# Interface mutations in a minibinder against a MarR family regulator

The starting design was a 67-residue minibinder that laid two helices against its target, a MarR family transcriptional regulator from Hymenobacteraceae.

Target sequence: MNIPYLDISGILAVQHRVLKDLKKKTGLRQRDWEVLCACQRLSLAKYPFTTAKVDTYLSGAYFLHCLYDSINLLLEKGYIRVVVEGKPFRPESYEMTYEGSSLVKRCSDEMRRLWERQEENLSGKMVDRFW

Starting binder sequence: RDLGLIRLSPKTQRKLHRALSRFKRADTRLKASGGDSDEAVADFDKAWNRVQRVARKIIREALRRQR

The predicted pose of the binder on its target:
């Protein structure tokens, strides 16, 4: 595959651009975005999800206190909401809001669109000259 | 621009290769679905985020080694 080496440079450029806009508009950083993506995937099961399920989905990439910080930020911003309040032996559970789901879809579409443009640029340089 | 891809440890090269392979498969699957599968979109996002996480770790390590 002739793209993998340029794919890394292109992936980083696209991610940087999208996450920069995301942080400017919403205050969310990369970890917060990853947590929100996890929340979106878990919401496909149509059941409330817990921080523990987010941790499992992310394969333990972040310490739990970092996940709690991101969860609290997403709650504050209205991208997820509490559905079941926590008790000593029942963890607090959440669901995606429409705003949270819309944000994920918009950012994912933007990343995909920019990535497709990068692939076109690598294979057909004439397209770039008309922008 | 060489963002730390030239001289990677074998372990780091394997991590990056696995992440890129997952990303390529997720991208192919998403394109095959026409973008209509919520699961395919989620898999693409996960694979994308994993590549970014590995790449950022490589860059941070490279910057830490600079004086």
């Amino acid at each position: 595959m002739n793209i993998p080496y340029l794919d890394i440079s292109g992936i980083l450029a696209v991610q940087h651009r999208v996450l920069k806009d995301l942080k400017k508009k919403t205050g969310l950083r990369q970890r917060d975005w990853e947590v929100l993506c996890a929340c979106q995937r878990l919401s496909l099961a149509k059941y409330p999800f817990t921080t523990a399920k987010v941790d499992t989905y992310l394969s333990g990439a972040y310490f739990l206190h970092c996940l709690y910080d991101s969860i609290n930020l997403l709650l504050e911003k209205g991208y997820i909401r509490v559905v079941v309040e926590g008790k000593p032996f029942r963890p607090e559970s959440y669901e995606m809001t429409y705003e949270g789901s819309s944000l994920v879809k918009r950012c994912s579409d933007e990343m995909r669109r920019l990535w497709e443009r990068q692939e076109e640029n690598l294979s057909g340089k004439m397209v770039d000259r008309f922008w | 621009r060489d963002l730390g891809l030239i001289r990677l440890s074998p372990k780091t090269q394997r991590k990056l290769h696995r992440a890129l392979s997952r990303f390529k498969r997720a991208d192919t699957r998403l394109k095959a679905s026409g973008g209509d599968s919520d699961e395919a979109v989620a898999d693409f996002d996960k694979a994308w985020n994993r590549v970014q996480r590995v790449a950022r770790k490589i860059i941070r390590e490279a910057l830490r080694r600079q004086r």

From binder helix 1, L16, L20 and F23 met a hydrophobic surface formed by target I8, I11 and W115. Helix 2 set W48 among target I11, V14, Q15, M111 and W115, while its D45, N49, R53 and R56 made polar contacts with target S108, W33, E34 and Q30, respectively.

All structures and binding effects below were computed and remain to be tested experimentally. Each mutant was made from, and compared with, the working design, meaning the best binder so far.

## 1. Positions 38 and 50

Mutating D to P at position 38 and R to W at position 50 gave a binder that ranked worse. In helix 2, D38 had rested on target L44, and R50 had grazed target S59. The mutant could not be placed reliably. Proline can strain a helix, but neither mutation was tested alone.

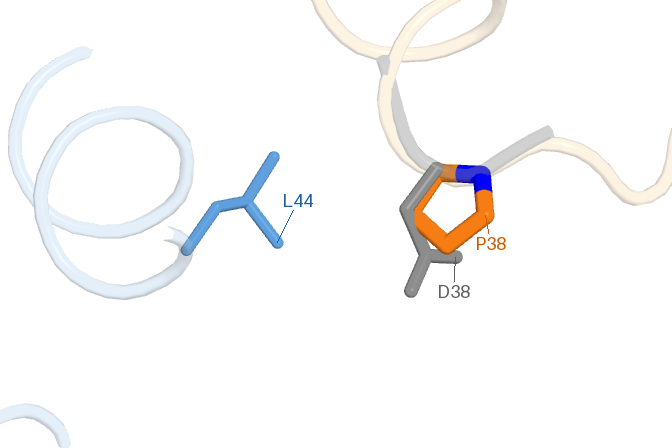
D to P at position 38, overlaid on the earlier pose, with the old side chain gray, the new one orange and target L44 blue. Here and below, any dashes link polar atoms that lie close in one sampled model; only those that persist from model to model count as bonds in the text.

## 2. Position 44

F to D at position 44 was predicted to destabilize the complex. This helix 2 ring had lain against target R112. Although aspartate could in principle pair with arginine, no dependable pose emerged, suggesting that charge could not replace the ring's broad face.

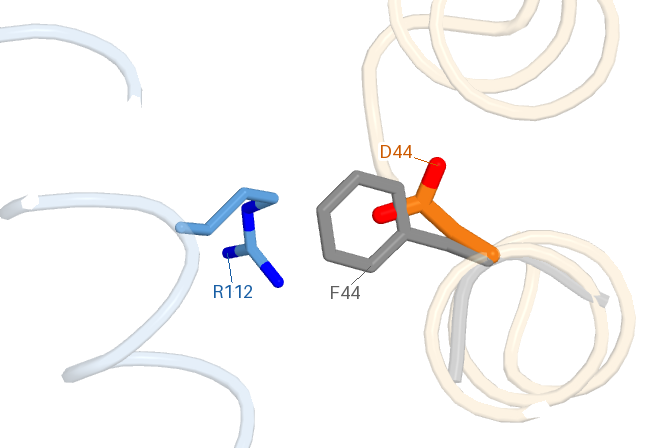
F to D at position 44, overlaid on the earlier pose beside target R112.

## 3. Position 55

With A to F at position 55, predicted affinity increased. Alanine in helix 2 had reached only target L12, whereas phenylalanine covered I8 as well, probably filling out the hydrophobic patch. Binder L16 gained contact with target I3, and binder V51 lost target I11. This mutant became the working design.

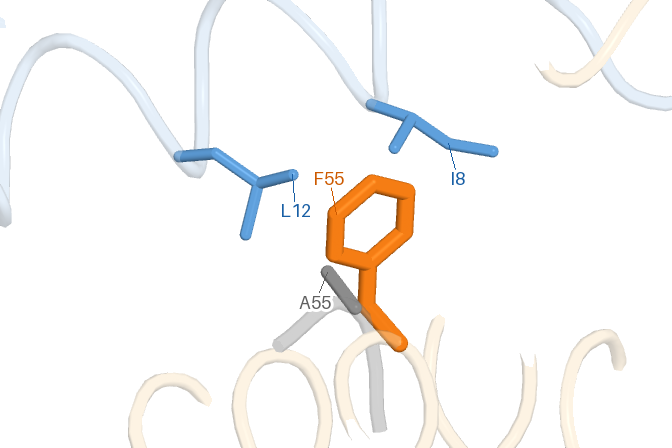
A to F at position 55, with target I8 and L12.

## 4. Position 16

L to F at position 16 produced a large predicted loss. The helix 1 leucine had sat against target I3, and the mutant had no well-defined binding mode. The ring may have been too bulky for the interface as it was then arranged.

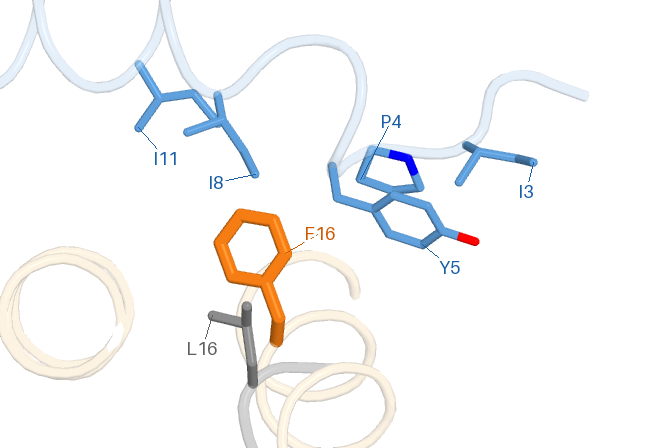
L to F at position 16, with target I3, Y5 and I8.

## 5. Positions 27 and 48

D to L at position 27, combined with W to L at position 48, strengthened the modelled interaction. In helix 1, L27 only brushed target E119 but removed a like charge beside it. In helix 2, L48 kept target M111 and W115 while giving up I11, V14 and Q15, including a hydrogen bond to the I11 backbone.

Elsewhere, binder G4 and I6 formed backbone hydrogen bonds with target Y5 and I3, pairing a short binder strand with the target's N-terminus. Charge relief and repacking could each have contributed, and both mutations were carried forward.

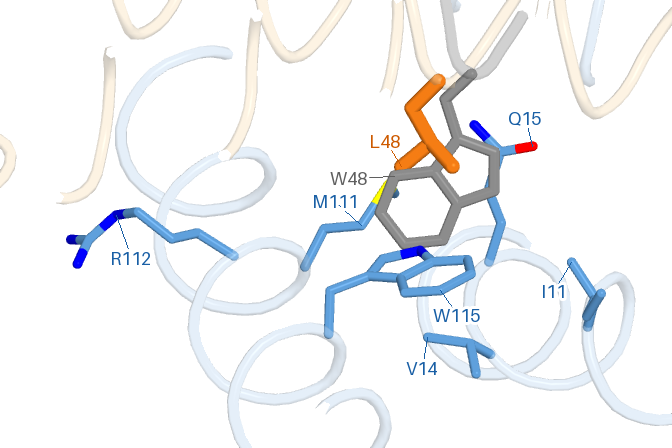
W to L at position 48, with target I11, V14, Q15, M111 and W115.

## 6. Positions 3 and 53

The mutant carrying L to Q at position 3 and R to M at position 53 ranked far worse. In the binder's N-terminal loop, glutamine lost leucine's contact with target Y5. In helix 2, R53 had formed a salt bridge with target E34 and leaned on A61, which methionine merely skimmed. Either loss could have mattered.

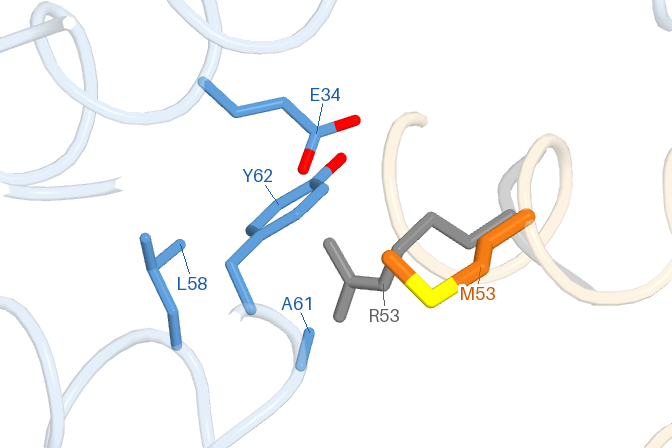
R to M at position 53, with target E34, A61 and Y62.

## 7. Positions 23 and 24

Predicted affinity decreased sharply with F to V at position 23 and K to V at position 24. From helix 1, F23 had engaged target W115 and W131, and K24 had lain along W131. No reliable pose remained, perhaps because valine is too short to reach these tryptophans and is a poor helix former.

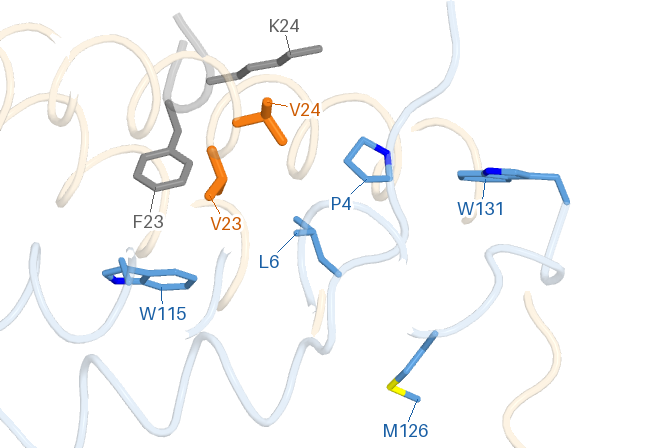
F to V at position 23 and K to V at position 24, with target W115 and W131.

## 8. Position 16

L to F at position 16, repeated in the newer working design, left the ranking about the same. Leucine now scarcely reached target I3, whereas phenylalanine contacted M1, I3 and F130. The contrast with mutant 4 suggested that the rearranged interface had room for the ring. The added contacts brought no clear advantage, and leucine stayed.

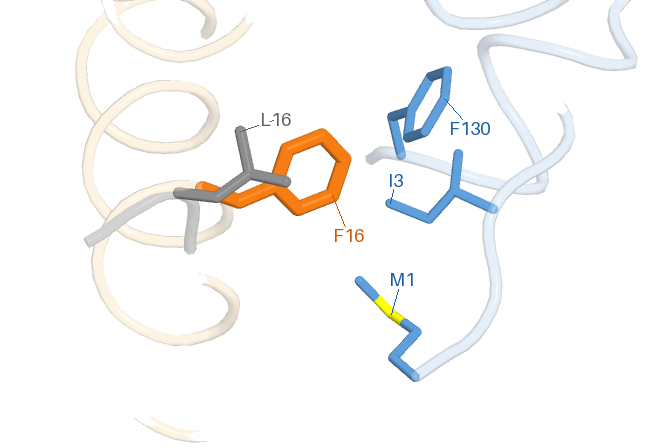
L to F at position 16, with target M1, I3 and F130.

## 9. Position 30

L to M at position 30 made little difference to predicted affinity. Methionine preserved the helix 1 contact with target R112 and also reached S108. Either nonpolar chain apparently sufficed alongside the arginine, and the mutation was not kept.

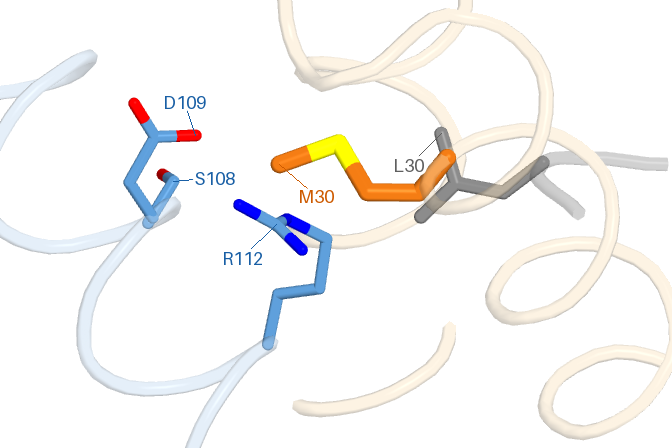
L to M at position 30, with target S108 and R112.

## 10. Position 44

With L replacing the helix 2 ring (F to L at position 44), the modelled interaction became much weaker. F44 had covered target R112, and the mutant's placement was uncertain. Hydrophobicity alone seemed insufficient, consistent with arginine's preference for aromatic partners.

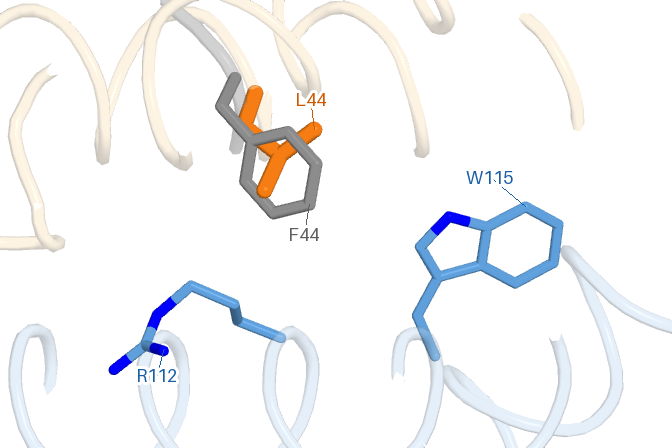
F to L at position 44, with target R112 and W115.

## 11. Positions 5 and 56

Together, L to M at position 5 and R to Y at position 56 gave a predicted loss. In the binder strand, M5 extended the contact with target P4 to N2 and I3. In helix 2, Y56 settled on target L12, abandoning arginine's contact with Q30 and salt bridge with E34. The added packing apparently did not compensate.

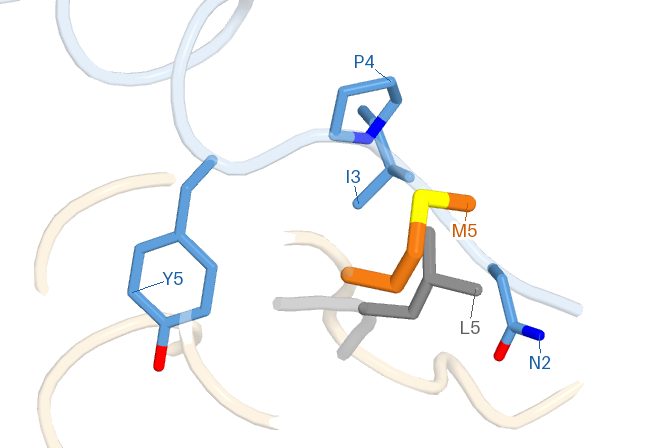
L to M at position 5, with target N2, I3 and P4.

## 12. Position 44

F to Y at position 44 was predicted to destabilize the complex severely. Tyrosine preserved the ring that had faced target R112, yet yielded no trustworthy pose. The site may not accommodate the added hydroxyl, although the contacts did not show why.

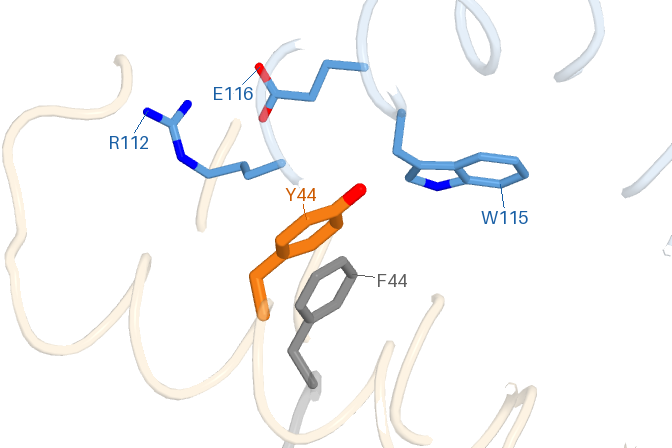
F to Y at position 44, with target R112, W115 and E116.

## 13. Position 56

On its own, R to Y at position 56 ranked worse. Tyrosine again traded target Q30 and E34 for L12, while binder Q52 formed a hydrogen bond with target Q30. This mutation was thus sufficient for a loss like that of mutant 11, probably through removal of the salt bridge.

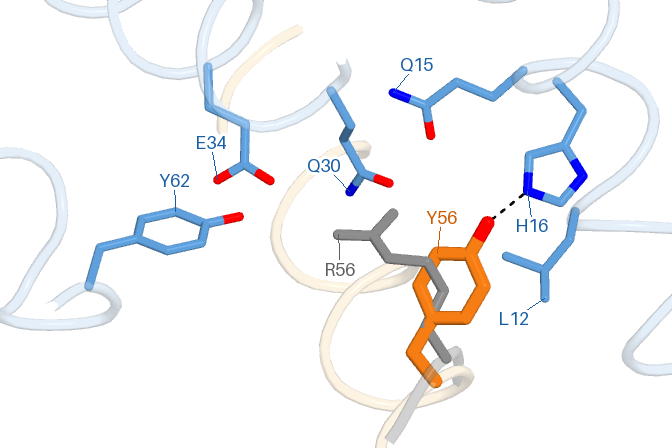
R to Y at position 56, with target L12, Q30 and E34.

## 14. Position 6

The modelled interaction was essentially unchanged by I to R at position 6. In the binder strand, isoleucine had touched target Y5 and paired with the I3 backbone. Arginine found no lasting partner, and binder G4 and L8 lost their backbone bonds to the target. New packing by binder L5, F23 and L48 may have offset this. Isoleucine was retained.

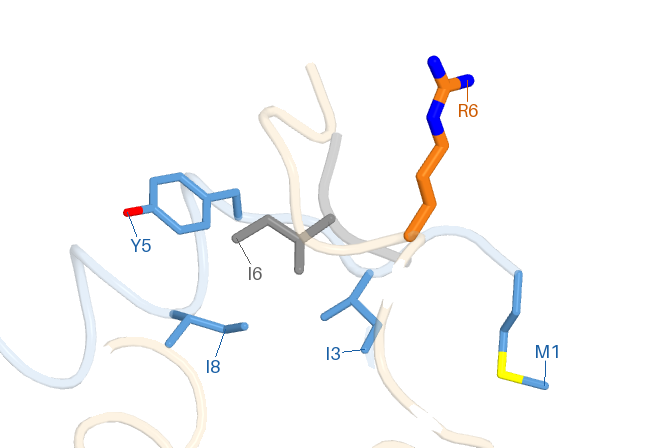
I to R at position 6, with target M1, I3 and Y5.

## 15. Position 53

R to Y at position 53 decreased predicted affinity. Tyrosine lost the helix 2 salt bridge with target E34 and the contact with A61. Gains elsewhere, including a salt bridge from binder K31 to target E116, did not make up the difference. Like mutant 6, this pointed to a preference for positive charge beside E34.

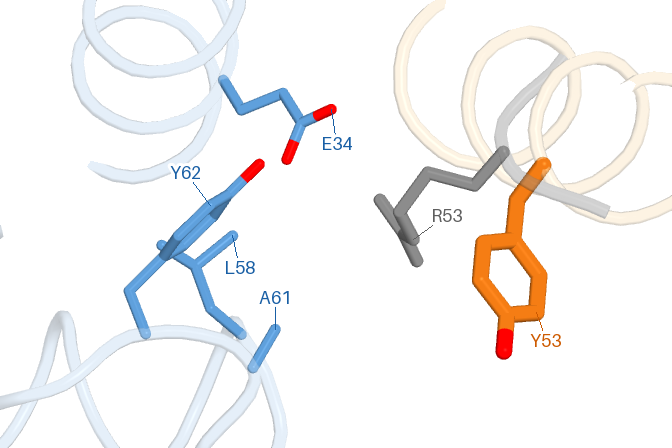
R to Y at position 53, with target E34, A61 and Y62.

## 16. Position 48

L to F at position 48 was predicted to stabilize the complex. Leucine in helix 2 had contacted target M111 and W115, whereas phenylalanine spanned V14 and M111. Binder F55 also gained target M126. The ring probably filled this hydrophobic site better than leucine, and it joined the working design.

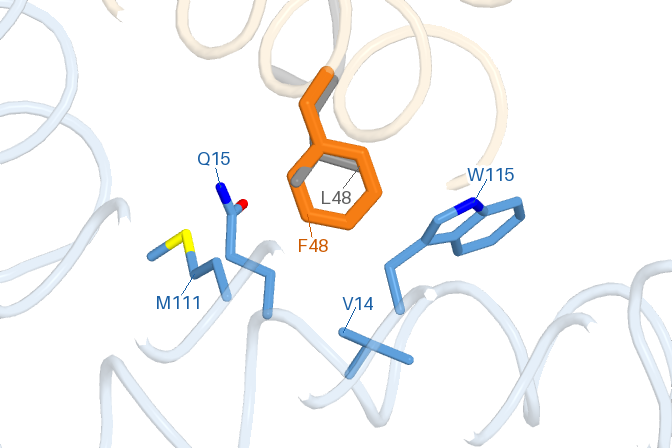
L to F at position 48, with target V14, M111 and W115.

## 17. Position 30

A large predicted loss followed L to Y at position 30. Tyrosine kept the helix 1 contact with target R112 and added a hydrogen bond to D109, but binder G4, L5 and I6 lost contacts with the target's N-terminus. Unlike methionine, the rigid ring may have shifted the binder enough to disturb the strand pairing.

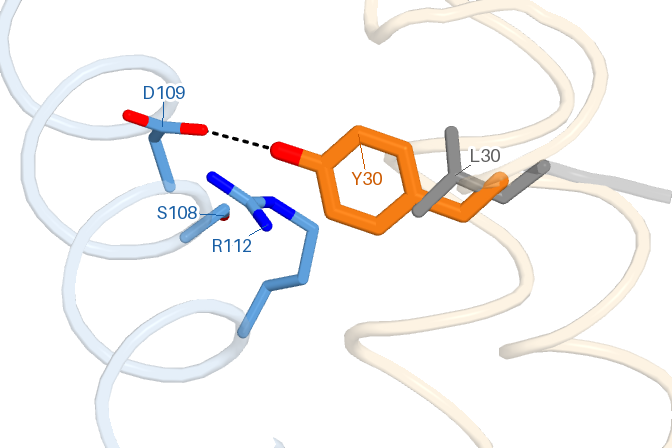
L to Y at position 30, with target D109 and R112.

## 18. Position 45

The mutant with D to Y at position 45 ranked far worse. Aspartate in helix 2 had nestled against target C37 and hydrogen-bonded to S108. No credible pose was found with tyrosine, which was probably too large for this spot.

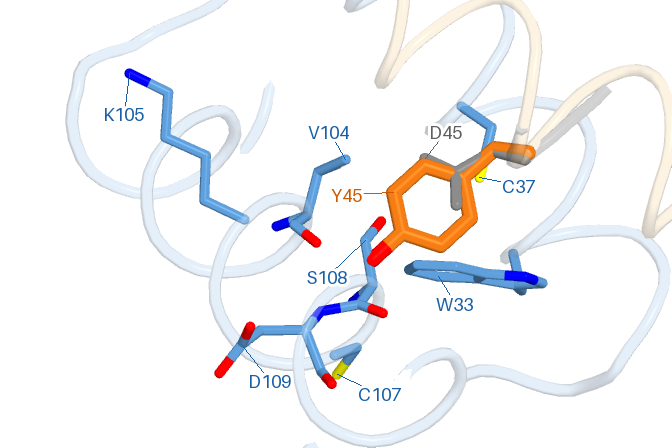
D to Y at position 45, overlaid on the earlier pose with target W33, C37 and S108.

## 19. Positions 23 and 46

F to L at position 23, with K to E at position 46, weakened the modelled interaction. In helix 1, L23 lost target W115 and only grazed I11. In helix 2, E46 kept lysine's contact with target Y57 and added a hydrogen bond to it. Binder L5, I6 and L8 also lost strand contacts. Loss of the ring was a plausible cause, as in mutant 7, but was never isolated.

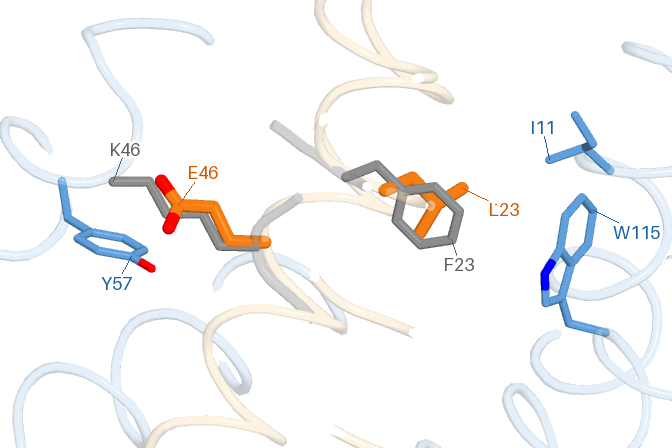
K to E at position 46 and F to L at position 23, with target I11, Y57 and W115.

## The final design and the target's preferences

Mutant 16 was the best design overall, ranking far better than the start, with a confidently predicted interface. It carried D to L at position 27, W to F at position 48 (by way of leucine) and A to F at position 55.

Final binder sequence: RDLGLIRLSPKTQRKLHRALSRFKRALTRLKASGGDSDEAVADFDKAFNRVQRVFRKIIREALRRQR

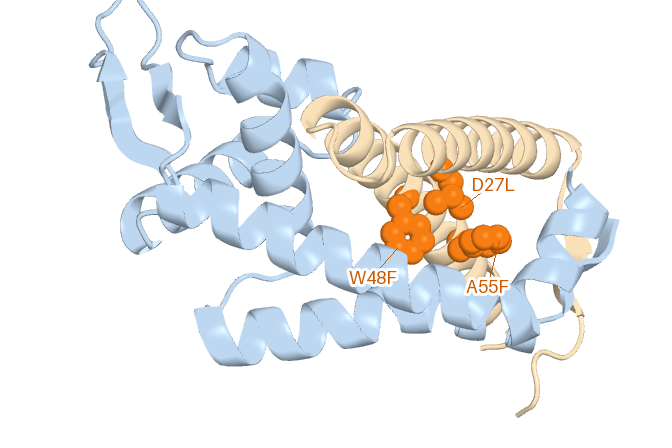
The final complex, with the target pale blue, the binder pale orange and side chains that differ from the start as orange spheres.

The predictions favored phenylalanine at binder position 55, over target I8, I11, L12 and M126, and at position 48, against V14 and M111. Position 44, facing target R112, preferred phenylalanine to every alternative tried. Paired mutations gave more tentative support to a ring at position 23 and an uncharged residue at position 27.

Around this core, the predictions favored arginines at binder positions 53 and 56 for target E34, a compact aspartate at 45 for S108, and leucine or methionine at 30. Strand pairing with the target's N-terminus accompanied the best designs, although one mutant lost it without clear cost. The changes to avoid were tyrosine at positions 30 or 45, replacement of F44, and removal of the positive charges facing target E34, even when new contacts appeared in exchange.